# Reading a Nanobody Interface on a VOC Family Protein

## The surface the binder covers

The target is a VOC family protein from the Bacteroidota/Chlorobiota group; the sequence shown may be one domain of it. The binder is a nanobody, a single antibody domain that reaches its target mainly through three loops, CDR1, CDR2 and CDR3. Structures and outcomes here are all computed, not measured in a laboratory.

The covered surface has two characters. One is a strand face rich in greasy and aromatic side chains: Tyr38, Val89, Val90, Ile95, Val98, Tyr103 and Leu111, with His6, Glu8, His101 and the charged Lys57 and Lys105 among them. The other is a more polar loop running from Trp58 through Asn59, His60, Pro61, Asp62 and Gln63 to Pro64. Trp32, Asn36 and Pro91 add further loop contacts.

Residues are numbered sequentially along each chain, not by an antibody scheme.

Target sequence: MAKVVHFEIPAEDPKRAVEFFSTVFGWKFNRWGENNDYYLTESGPKEEPGIEGAIMKWNHPDQPIVNTIQVEDIESTLKLIEENGGEIVVPLQTIPGVGKHCYFKDPSGFLHGAMEPEME

Starting nanobody, the first current lead: EVQLVESGGGLVQPGGSLRLSCAASGYTGIILTMGWYRQAPGKGREFVAAIFYWGSTAYADSVKGRFTISRDNSKNTVYLQMNSLRAEDTAVYYCAASIPFRGGFNYWGQGTQVTVSS

The predicted pose of the binder on its target:
């Protein structure tokens, strides 16, 4: 089973973006990490349906919103992506606190993330 | 930690060219975005150009058509080809890098001086 578990909303000015989503939608935010410009969302009670994500300082004016899909077996998923018209654009790597992660483009050219969580 | 070392700065006449390089080391993972900023005396640090791992680029309006950013992923190195240089391009040029899930540019080089004067 594979679901979107995270989203990233890039912003030129993340504090202004945080203020917008807080004011309009009532979202709360927690900064992730000491030196990061990355703000995790808290958009409702855990028992309500929905997903959480982040607002973050962009590096690039054309940086897209990215959804990250969690999968059980990332290496099998990479093969399926490439076999079905996708392109792995950032190779698989282990990211502390996240797990194994890659970026890919779907056949329409849109950017996504895929991940397998750290094992305990 | 990512460690960034710039090179290629120097003195050049108006209309001339320079090629800056920045090599990243001390990191075994993938650097998502690399870029260049510059800072003239008495001014803030100004965005120049950035490039994603897959090659997508962006430029400040002031350098479009004159500067070209590129990267060699096998060497973790970013380049800035600067053509048609003007006095206004005089600055310290800083290499910058980011990794996934951090936001913004998280690692910076020490800078390399570019001076454009007649």
């Amino acid at each position: 089973m594979a679901k979107v578990v995270h989203f990233e909303i890039p912003a030129e000015d993340p504090k202004r973006a945080v203020e917008f989503f807080s004011t309009v939608f009532g979202w709360k935010f927690n900064r992730w990490g000491e030196n990061n410009d990355y703000y995790l969302t808290e958009s409702g009670p855990k028992e309500e349906p929905g997903i959480e994500g982040a607002i973050m300082k962009w590096n690039h004016p054309d940086q897209p919103i990215v959804n990250t899909i969690q999968v059980e077996d990332i290496e099998s998923t990479l093969k399926l992506i490439e076999e079905n018209g996708g392109e792995i654009v950032v190779p698989l790597q282990t990211i502390p606190g996240v797990g194994k992660h890659c970026y890919f483009k779907d056949p329409s050219g849109f950017l996504h993330g895929a991940m397998e969580p750290e094992m305990e | 930690e990512v460690q960034l070392v710039e090179s290629g700065g120097g003195l050049v006449q108006p209309g001339g060219s320079l090629r800056l390089s920045c090599a990243a080391s001390g990191y075994t993972g993938i650097i998502l975005t690399m870029g260049w900023y510059r800072q003239a005396p008495g001014k803030g640090r100004e965005f120049v150009a950035a490039i994603f791992y897959w090659g997508s680029t962006a430029y400040a309006d002031s350098v479009k058509g004159r500067f070209t950013i590129s990267r060699d992923n096998s060497k973790n190195t970013v380049y800035l080809q600067m053509n048609s240089l003007r006095a206004e391009d005089t600055a310290v040029y800083y290499c910058a890098a980011s990794i996934p899930f951090r936001g913004g540019f998280n690692y910076w080089g020490q800078g390399t001086q570019v001076t454009v004067s007649s």

## The tip of CDR3

Claim: the G103Y + F105Y mutant is a better binder than the current lead. Agree or disagree?

Disagree; it is predicted to bind worse, so the starting design stays the lead. In that lead, the binder's Gly103 only brushes the target's Asp37, Tyr38, Met56, Lys57 and Asn59, while Phe105 packs on Asn59. Tyr103 gains packing on Tyr38, but Tyr105 keeps no steady contact. Elsewhere, the binder's Thr33 loses its hydrogen bond to Asn59. A likely reason is that a bulky ring at 103 disturbs a close fit, though the two changes are not separated.

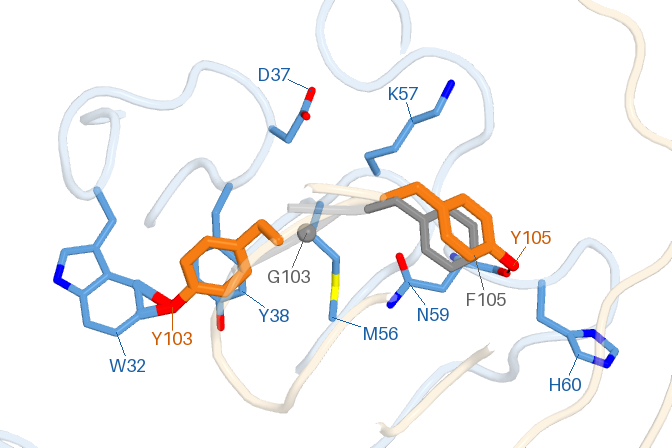
G103Y + F105Y near target residues Tyr38, Lys57 and Asn59, with the old side chains gray, the new ones orange and the target's residues blue. Dashes in these pictures mark polar contacts in a single prediction; the discussion ignores those that don't recur across predictions.

Evaluate the effect of R102K + G104Q on the affinity of the binder for the target.

Affinity is predicted to decrease, and by a large margin; the lead is unchanged. Arg102 makes only slight contact with Asn36 and Tyr38. Gly104 does more: its backbone bonds to the backbone of Lys57 and also hydrogen-bonds to Asn59. The mutant's complex is not modelled with confidence, so no replacement contacts can be read. Glutamine's added bulk may upset the close backbone pairing at 104, but the lysine change came along with it.

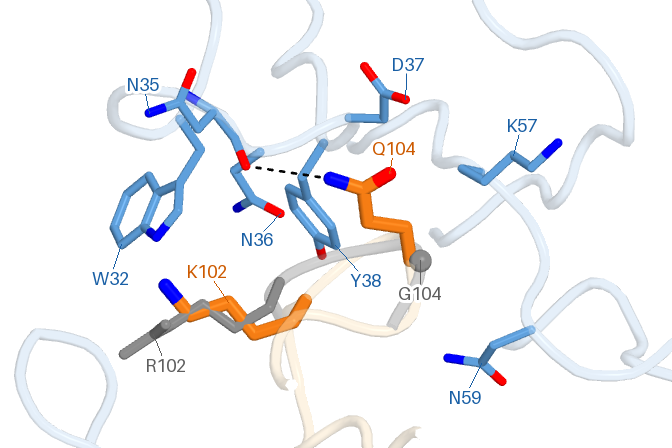
R102K + G104Q beside target residues Asn36, Asp37, Tyr38, Lys57 and Asn59.

Classify the effect of G29N + G103D on binding to the target as increased, decreased, or unchanged.

Decreased, and strongly, according to the prediction; the starting design remains in place. Gly29, in CDR1, touches Gln93 lightly, and Gly103 again lies near Asp37, Tyr38, Met56, Lys57 and Asn59. Neither new side chain has a reliable modelled position. One plausible problem is that Asp103 brings negative charge close to the target's Asp37, although Lys57 is also nearby and Asn29 may share the blame.

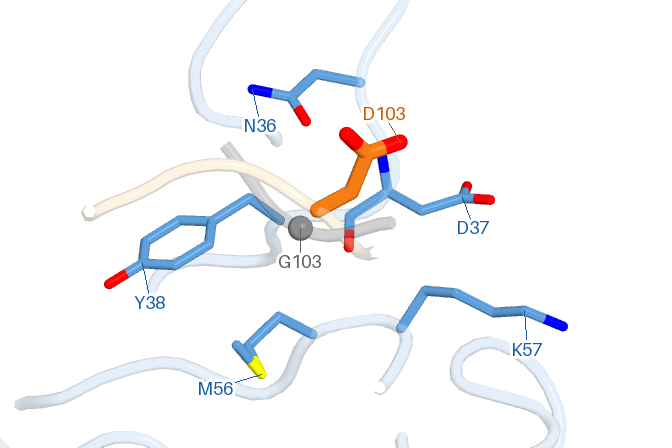
G103D near target residues Asp37, Tyr38, Met56 and Lys57.

## Where CDR1 and CDR2 meet the target

Thinking about I30R + Y53E for the binder. Worth it?

Probably not; binding is predicted to fall far below the current lead, which stays as it was. Ile30 in CDR1 packs on Val90, Pro91 and Gln93, and its backbone hydrogen-bonds to Gln93. Tyr53 in CDR2 packs on Val89, Val90 and Pro91. The model offers no trustworthy placement for either replacement. The inference is that two charged side chains suit this largely greasy patch poorly; which one costs more is unknown.

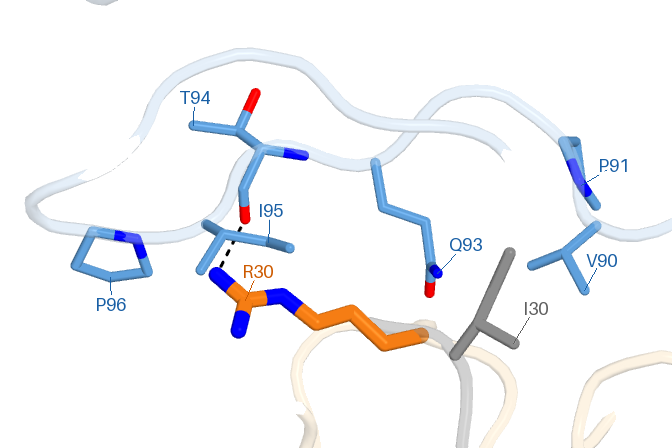
I30R near target residues Val90, Pro91, Gln93 and Ile95.

Would the T33R + F52V + F105R mutant be a stronger or a weaker candidate for binding the target?

Weaker, it seems, and the predicted drop is large, so the lead does not move. Thr33 hydrogen-bonds to Asn59 and packs on it, Phe105 packs on the same residue, and Phe52 lies against His60 and Gln63. With all three replaced, the modelled complex is too uncertain to interpret. Valine offers less surface than phenylalanine, and two arginines crowd bulk and charge around Asn59; together these probably weaken the loop contact.

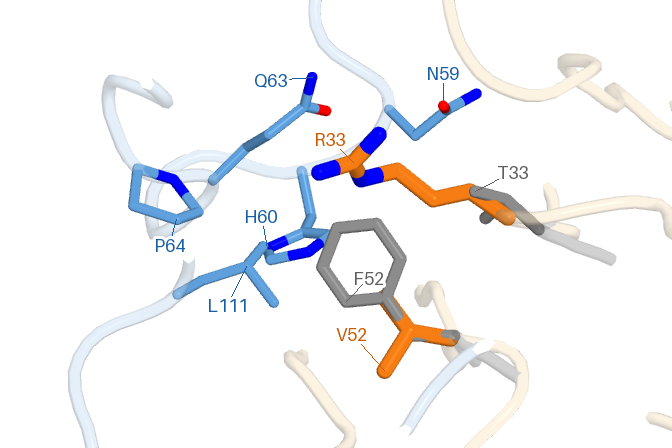
T33R + F52V around target residues Asn59, His60, Gln63 and Pro64.

Is complex formation with the target favoured or disfavoured by G29P + G103H?

Disfavoured, strongly, by prediction; the starting design is still the one to beat. Both glycines make only light contact in the lead, Gly29 with Gln93 and Gly103 with the strand residues around Tyr38. No dependable new interface emerges. Since neither glycine contributes much packing, the loss may come from what replaces it: rigid proline in CDR1, a bulky ring in CDR3, or both.

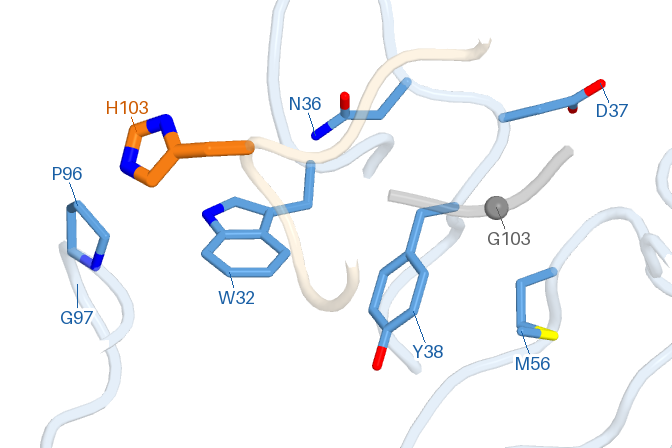
G103H, with the mutant laid onto the earlier design's pose, near target residues Trp32, Asn36, Asp37 and Tyr38.

## Phe101 and its neighbours

Claim: the F101L + G103Y mutant is a better binder than the current lead. Agree or disagree?

Disagree; the prediction is much worse binding, and the lead holds. Phe101 is the most connected side chain in the interface, packing on His6, Glu8, Trp32, Tyr38, Ile95, Val98 and His101. Leu101 is still greasy but has no aromatic ring, and the model finds no confident home for it. Losing the ring probably matters in so aromatic a pocket, though Tyr103 is a second suspect.

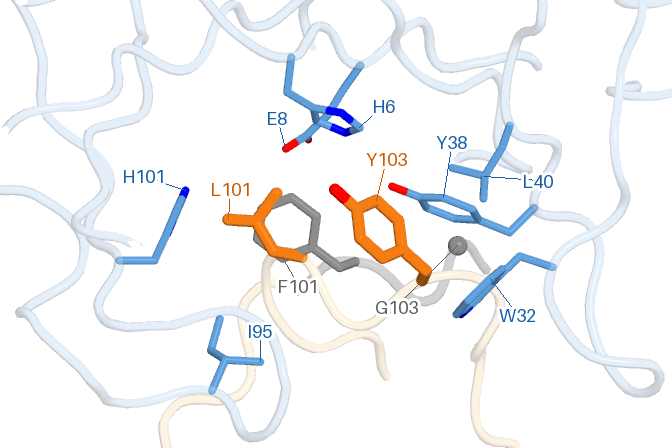
F101L + G103Y among target residues His6, Trp32, Tyr38, Ile95 and His101.

Evaluate the effect of A58G + P100K + F101S on the affinity of the binder for the target.

A large decrease in affinity is predicted, so nothing is carried forward. In the lead, Ala58 packs on His60 and Pro61 and its backbone hydrogen-bonds to His60. Pro100 packs on Ile95 and Tyr103, next to Phe101's pocket. The mutant's interface cannot be read with confidence. Small, polar Ser101 and charged Lys100 both look poorly matched to greasy surroundings, but the three effects cannot be told apart.

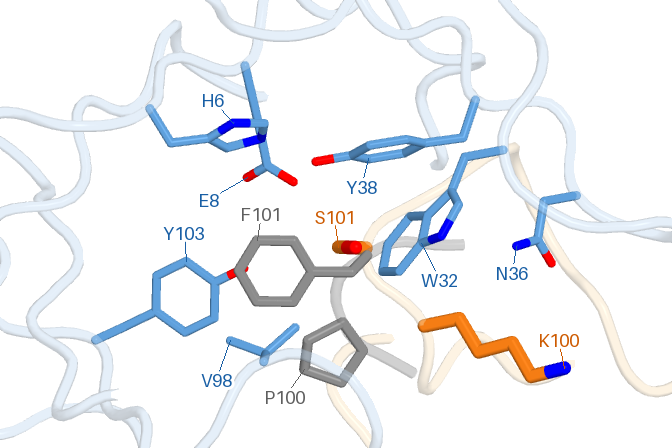
P100K + F101S, with the mutant laid onto the earlier design's pose, near target residues His6, Trp32, Tyr38, Val98 and Tyr103.

Classify the effect of F101A + G104E + F105Y on binding to the target as increased, decreased, or unchanged.

Decreased, again by a wide predicted margin; the starting design keeps its place. Three contacts are put at risk together: Phe101's broad packing, Gly104's backbone bonds to Lys57 and Asn59, and Phe105's packing on Asn59. None is reliably rebuilt in the model. Alanine is too small to replace the area of a phenylalanine ring, which probably explains part of the fall.

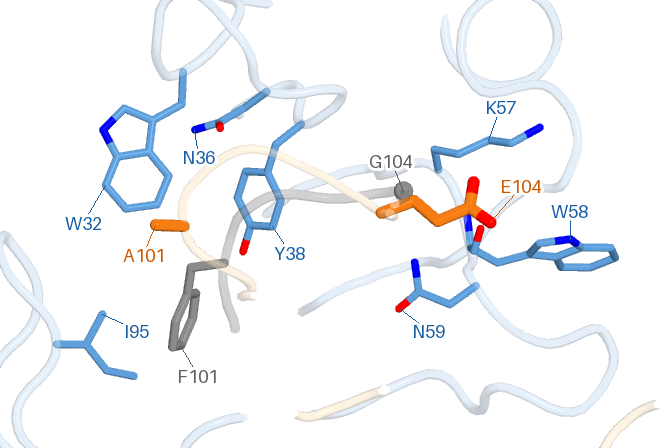
F101A + G104E, with the mutant laid onto the earlier design's pose, near target residues Trp32, Tyr38, Lys57, Asn59 and Ile95.

Thinking about G29H + F105P for the binder. Worth it?

Probably not; a steep loss of binding is predicted, and the lead stands. Gly29 grazes Gln93, while Phe105 rests on Asn59. Without a confident complex, the fate of both contacts is unclear. Proline lacks phenylalanine's aromatic ring, so the support against Asn59 may suffer, but His29 could be equally responsible.

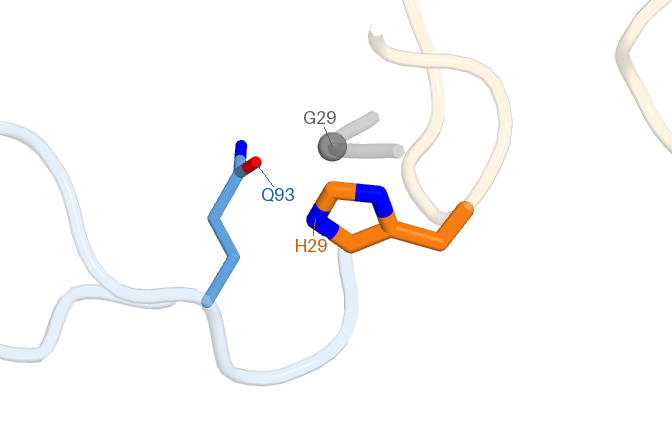
G29H, with the mutant laid onto the earlier design's pose, near target residue Gln93.

Would the F101R + R102Y + G104S mutant be a stronger or a weaker candidate for binding the target?

Weaker, it seems, by a large predicted step, so the starting design is retained. Phe101 fills the greasy pocket, Arg102 lightly meets Asn36 and Tyr38, and Gly104 pairs with Lys57 through its backbone. The model settles on no convincing arrangement for their replacements. A positive charge in place of Phe101's ring is a likely burden; the separate effects of Tyr102 and Ser104 stay hidden.

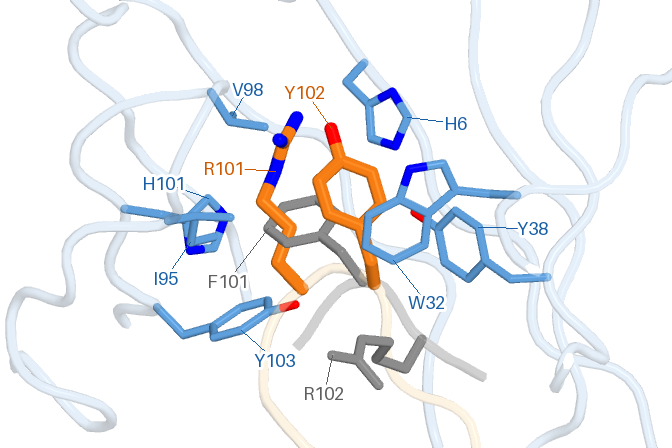
F101R + R102Y among target residues His6, Trp32, Tyr38, Ile95 and Val98.

## CDR2 between the strand face and the His60 loop

Is complex formation with the target favoured or disfavoured by W54D + T57Q?

Favoured: this mutant is predicted to bind better and becomes the current lead. Trp54 had packed on Val89, Val90 and Leu111. Asp54 keeps only Val89 but forms a salt bridge with the target's Lys105, a plausible source of gain through opposite charges. Gln57 has no steady contact, and the backbone bond from position 57 to His60 is gone. Phe52 leaves His60 and Gln63, while Tyr37 gains a hydrogen bond to the backbone of Asn59. The two changes are not tested apart.

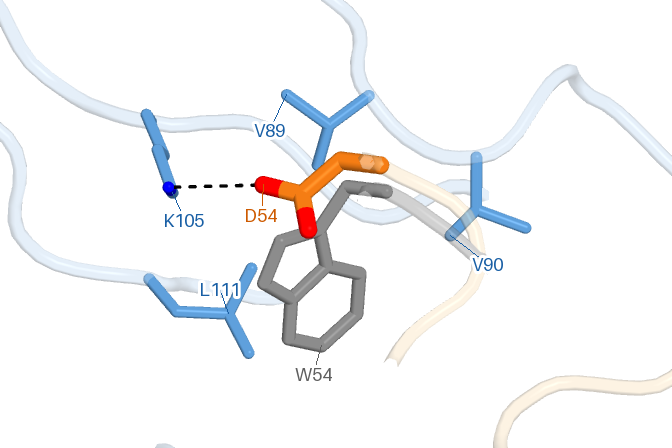
W54D near target residues Val89, Val90, Lys105 and Leu111.

Claim: the F52L + Y53F + F105Y mutant is a better binder than the current lead. Agree or disagree?

Disagree; it is predicted to bind far worse, and the Asp54/Gln57 design remains the lead. There, Phe52 packs on Val90, Tyr103 and Leu111, Tyr53 on Val90 and Pro91, and Phe105 on Asn59. The mutant yields no interface firm enough to compare. Leu52 gives up an aromatic ring beside Tyr103, a possible cost, but the changes at 53 and 105 cannot be excluded.

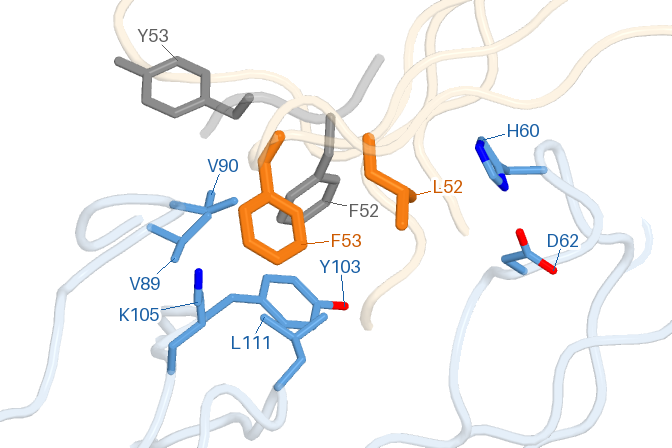
F52L + Y53F near target residues Val90, Tyr103, Lys105 and Leu111.

Evaluate the effect of D54W + S98A on the affinity of the binder for the target.

Affinity is predicted to increase, and this mutant takes over as the current lead, with Gln57 kept. Trp54 gives up the salt bridge but packs on Val89, Val90, Leu111 and the side of Lys105. Ala98 exchanges serine's hydrogen bond to Asn59 for packing on that residue. Phe52 returns to His60 and Gln63. Broader packing by the large tryptophan may outweigh the lost charge pair, though Ala98 could contribute too.

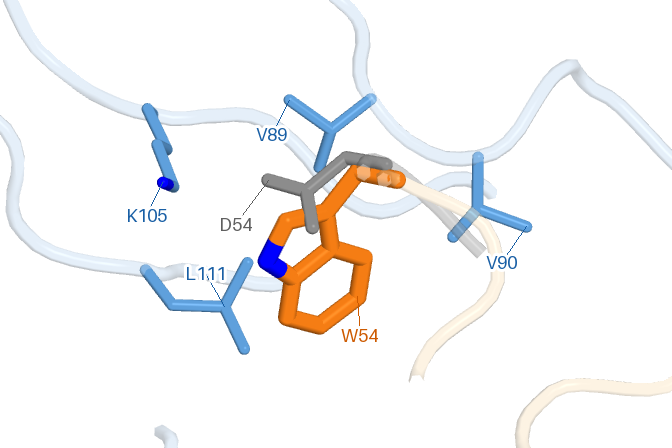
D54W near target residues Val89, Val90, Lys105 and Leu111.

Classify the effect of F52Y + Q57P + R102F on binding to the target as increased, decreased, or unchanged.

Increased, by prediction, so all three changes are carried into the current lead. Tyr52 still packs on His60 but leaves Gln63. Pro57, like Gln57, has only slight contact, now with His60 alone. Phe102 preserves what Arg102 did in the previous lead: packing on Asn36 and a backbone-to-backbone bond with Asp37. Thr33 no longer packs on His60, nor Phe101 on His6. These contacts do not explain the gain, and no single change can claim it.

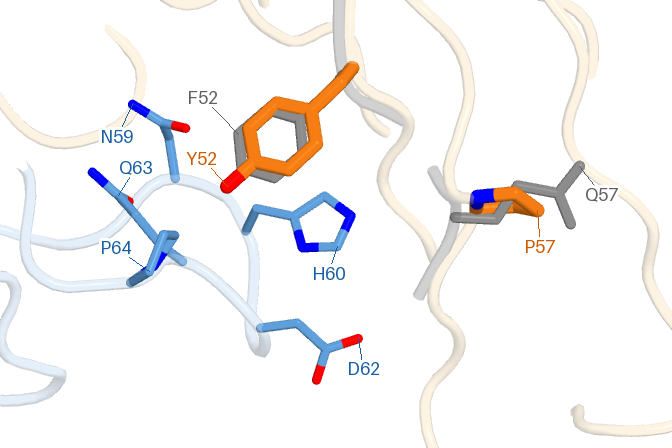
F52Y + Q57P near target residues Asn59, His60, Asp62 and Gln63.

## CDR3 and its neighbours, seen from the new lead

Thinking about A50I + F102L + A98T for the binder. Worth it?

Probably not; a large fall in binding is predicted, and the lead is kept. Here the binder's pose shifts. Ile50 packs on His60, which Ala50 only grazed, and Thr98 still packs on Asn59. Leu102, however, abandons Asn36 and the backbone bond to Asp37 for Trp32, Tyr38 and Val98. Thr33 also loses its hydrogen bond to Asn59. Added bulk at 50 and 98 may help push the binder out of place, but the cause is not isolated.

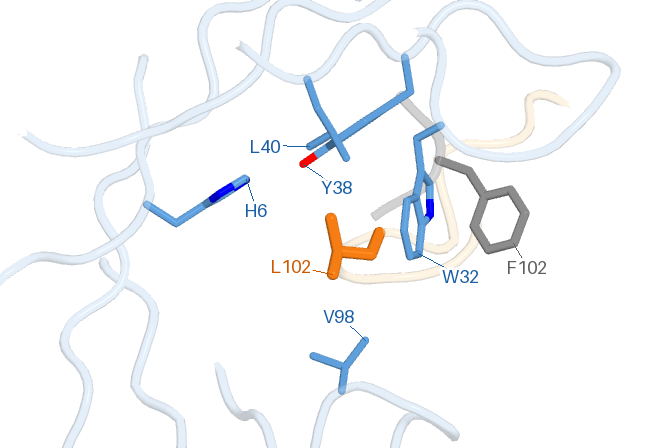
F102L, with the old binder laid onto the new pose, near target residues His6, Trp32, Tyr38 and Val98.

Would the F101M + G103Y + G104L mutant be a stronger or a weaker candidate for binding the target?

Weaker, it seems, with a large predicted loss, so the lead stays put. Phe101 had packed on Tyr38, Ile95, Val98 and His101; Met101 retains only His101. Tyr103 barely meets Ile95. Leu104 packs on Tyr38, but the backbone bond from 104 to Lys57 disappears. Flexible methionine seems a poor stand-in for the aromatic ring, while the bulk added at both glycines may compound the damage.

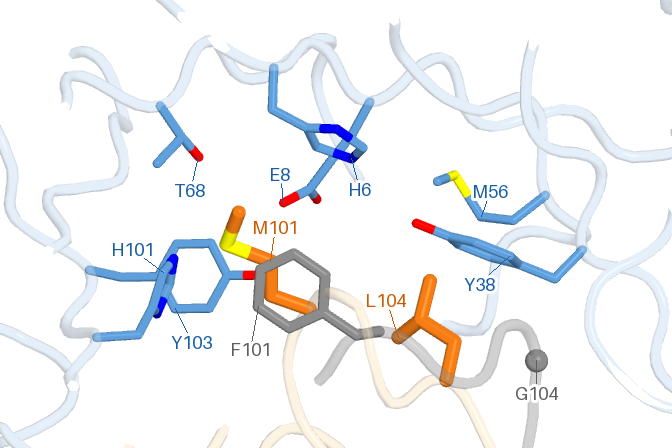
F101M + G104L near target residues His6, Tyr38, Met56 and His101.

Is complex formation with the target favoured or disfavoured by A58W + P100I?

Disfavoured, heavily, by prediction; the current lead is not replaced. Trp58 trades Ala58's packing on Pro61 for His60 and Asp62. Ile100 keeps the same partners as Pro100, Ile95 and Tyr103, so those contacts alone do not explain the loss. Elsewhere, Phe101 leaves Tyr38, Ala98 leaves Asn59 and Trp54 leaves Lys105. Tryptophan's size at 58 may disturb the surrounding fit, though Ile100 remains a possible contributor.

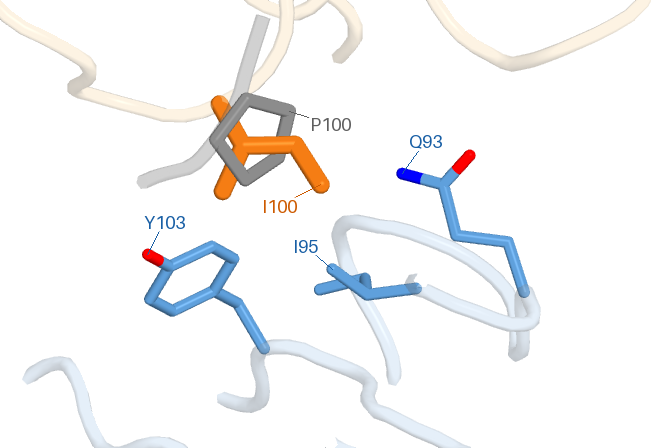
P100I near target residues Gln93, Ile95 and Tyr103.

## The complete interface

The last lead to stand is the F52Y + Q57P + R102F mutant. It is the best design overall, predicted to bind far better than the starting nanobody. Relative to that start, it carries F52Y, T57P, S98A and R102F; position 54 is tryptophan again.

Final nanobody: EVQLVESGGGLVQPGGSLRLSCAASGYTGIILTMGWYRQAPGKGREFVAAIYYWGSPAYADSVKGRFTISRDNSKNTVYLQMNSLRAEDTAVYYCAAAIPFFGGFNYWGQGTQVTVSS

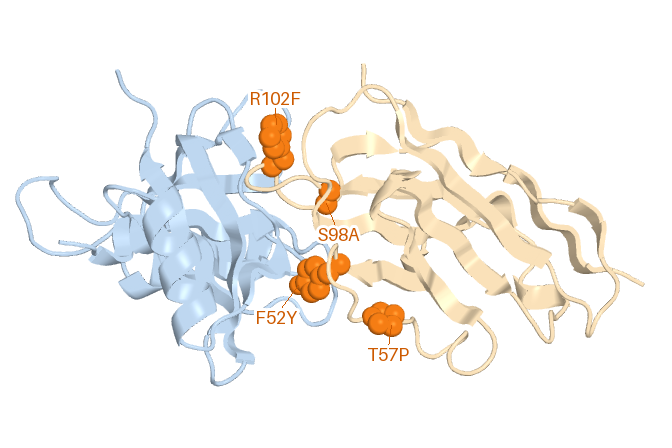
The whole final complex, with the target pale blue, the binder pale orange and the side chains that differ from the start shown as orange spheres.

## What this target wants from a binder

The predictions favor an aromatic anchor in the pocket around Tyr38, Ile95, Val98 and His101. Phe101 fills it; leucine, methionine, alanine, serine and arginine all appear in much weaker mutants, always with other changes.

Beside it, they favor glycine at 103 and 104. Every replacement tried there accompanies a loss, and Gly104 pairs its backbone with that of Lys57. Pro100 is also worth keeping against Ile95 and Tyr103.

On the strand face, the predictions favor greasy or aromatic contact from Ile30, Tyr53 and Trp54 around Val90. Position 54 tolerates more than one solution: aspartate can reach Lys105, while tryptophan packs more widely. Both occur in improved designs, each with a partner change.

Toward the Asn59 and His60 loop, they favor an aromatic residue at 52, small residues at 50, 58 and 98, and the existing Thr33 and Phe105. Position 102 is subtler: phenylalanine is in the best design, yet leucine, tyrosine and lysine appear in losing combinations.

What to avoid, then, is charge in the greasy patches, bulk at the close-fitting glycines, and the loss of aromatic rings at 52 and 101. Because no change was tried alone, these remain guides for the next design, not settled rules.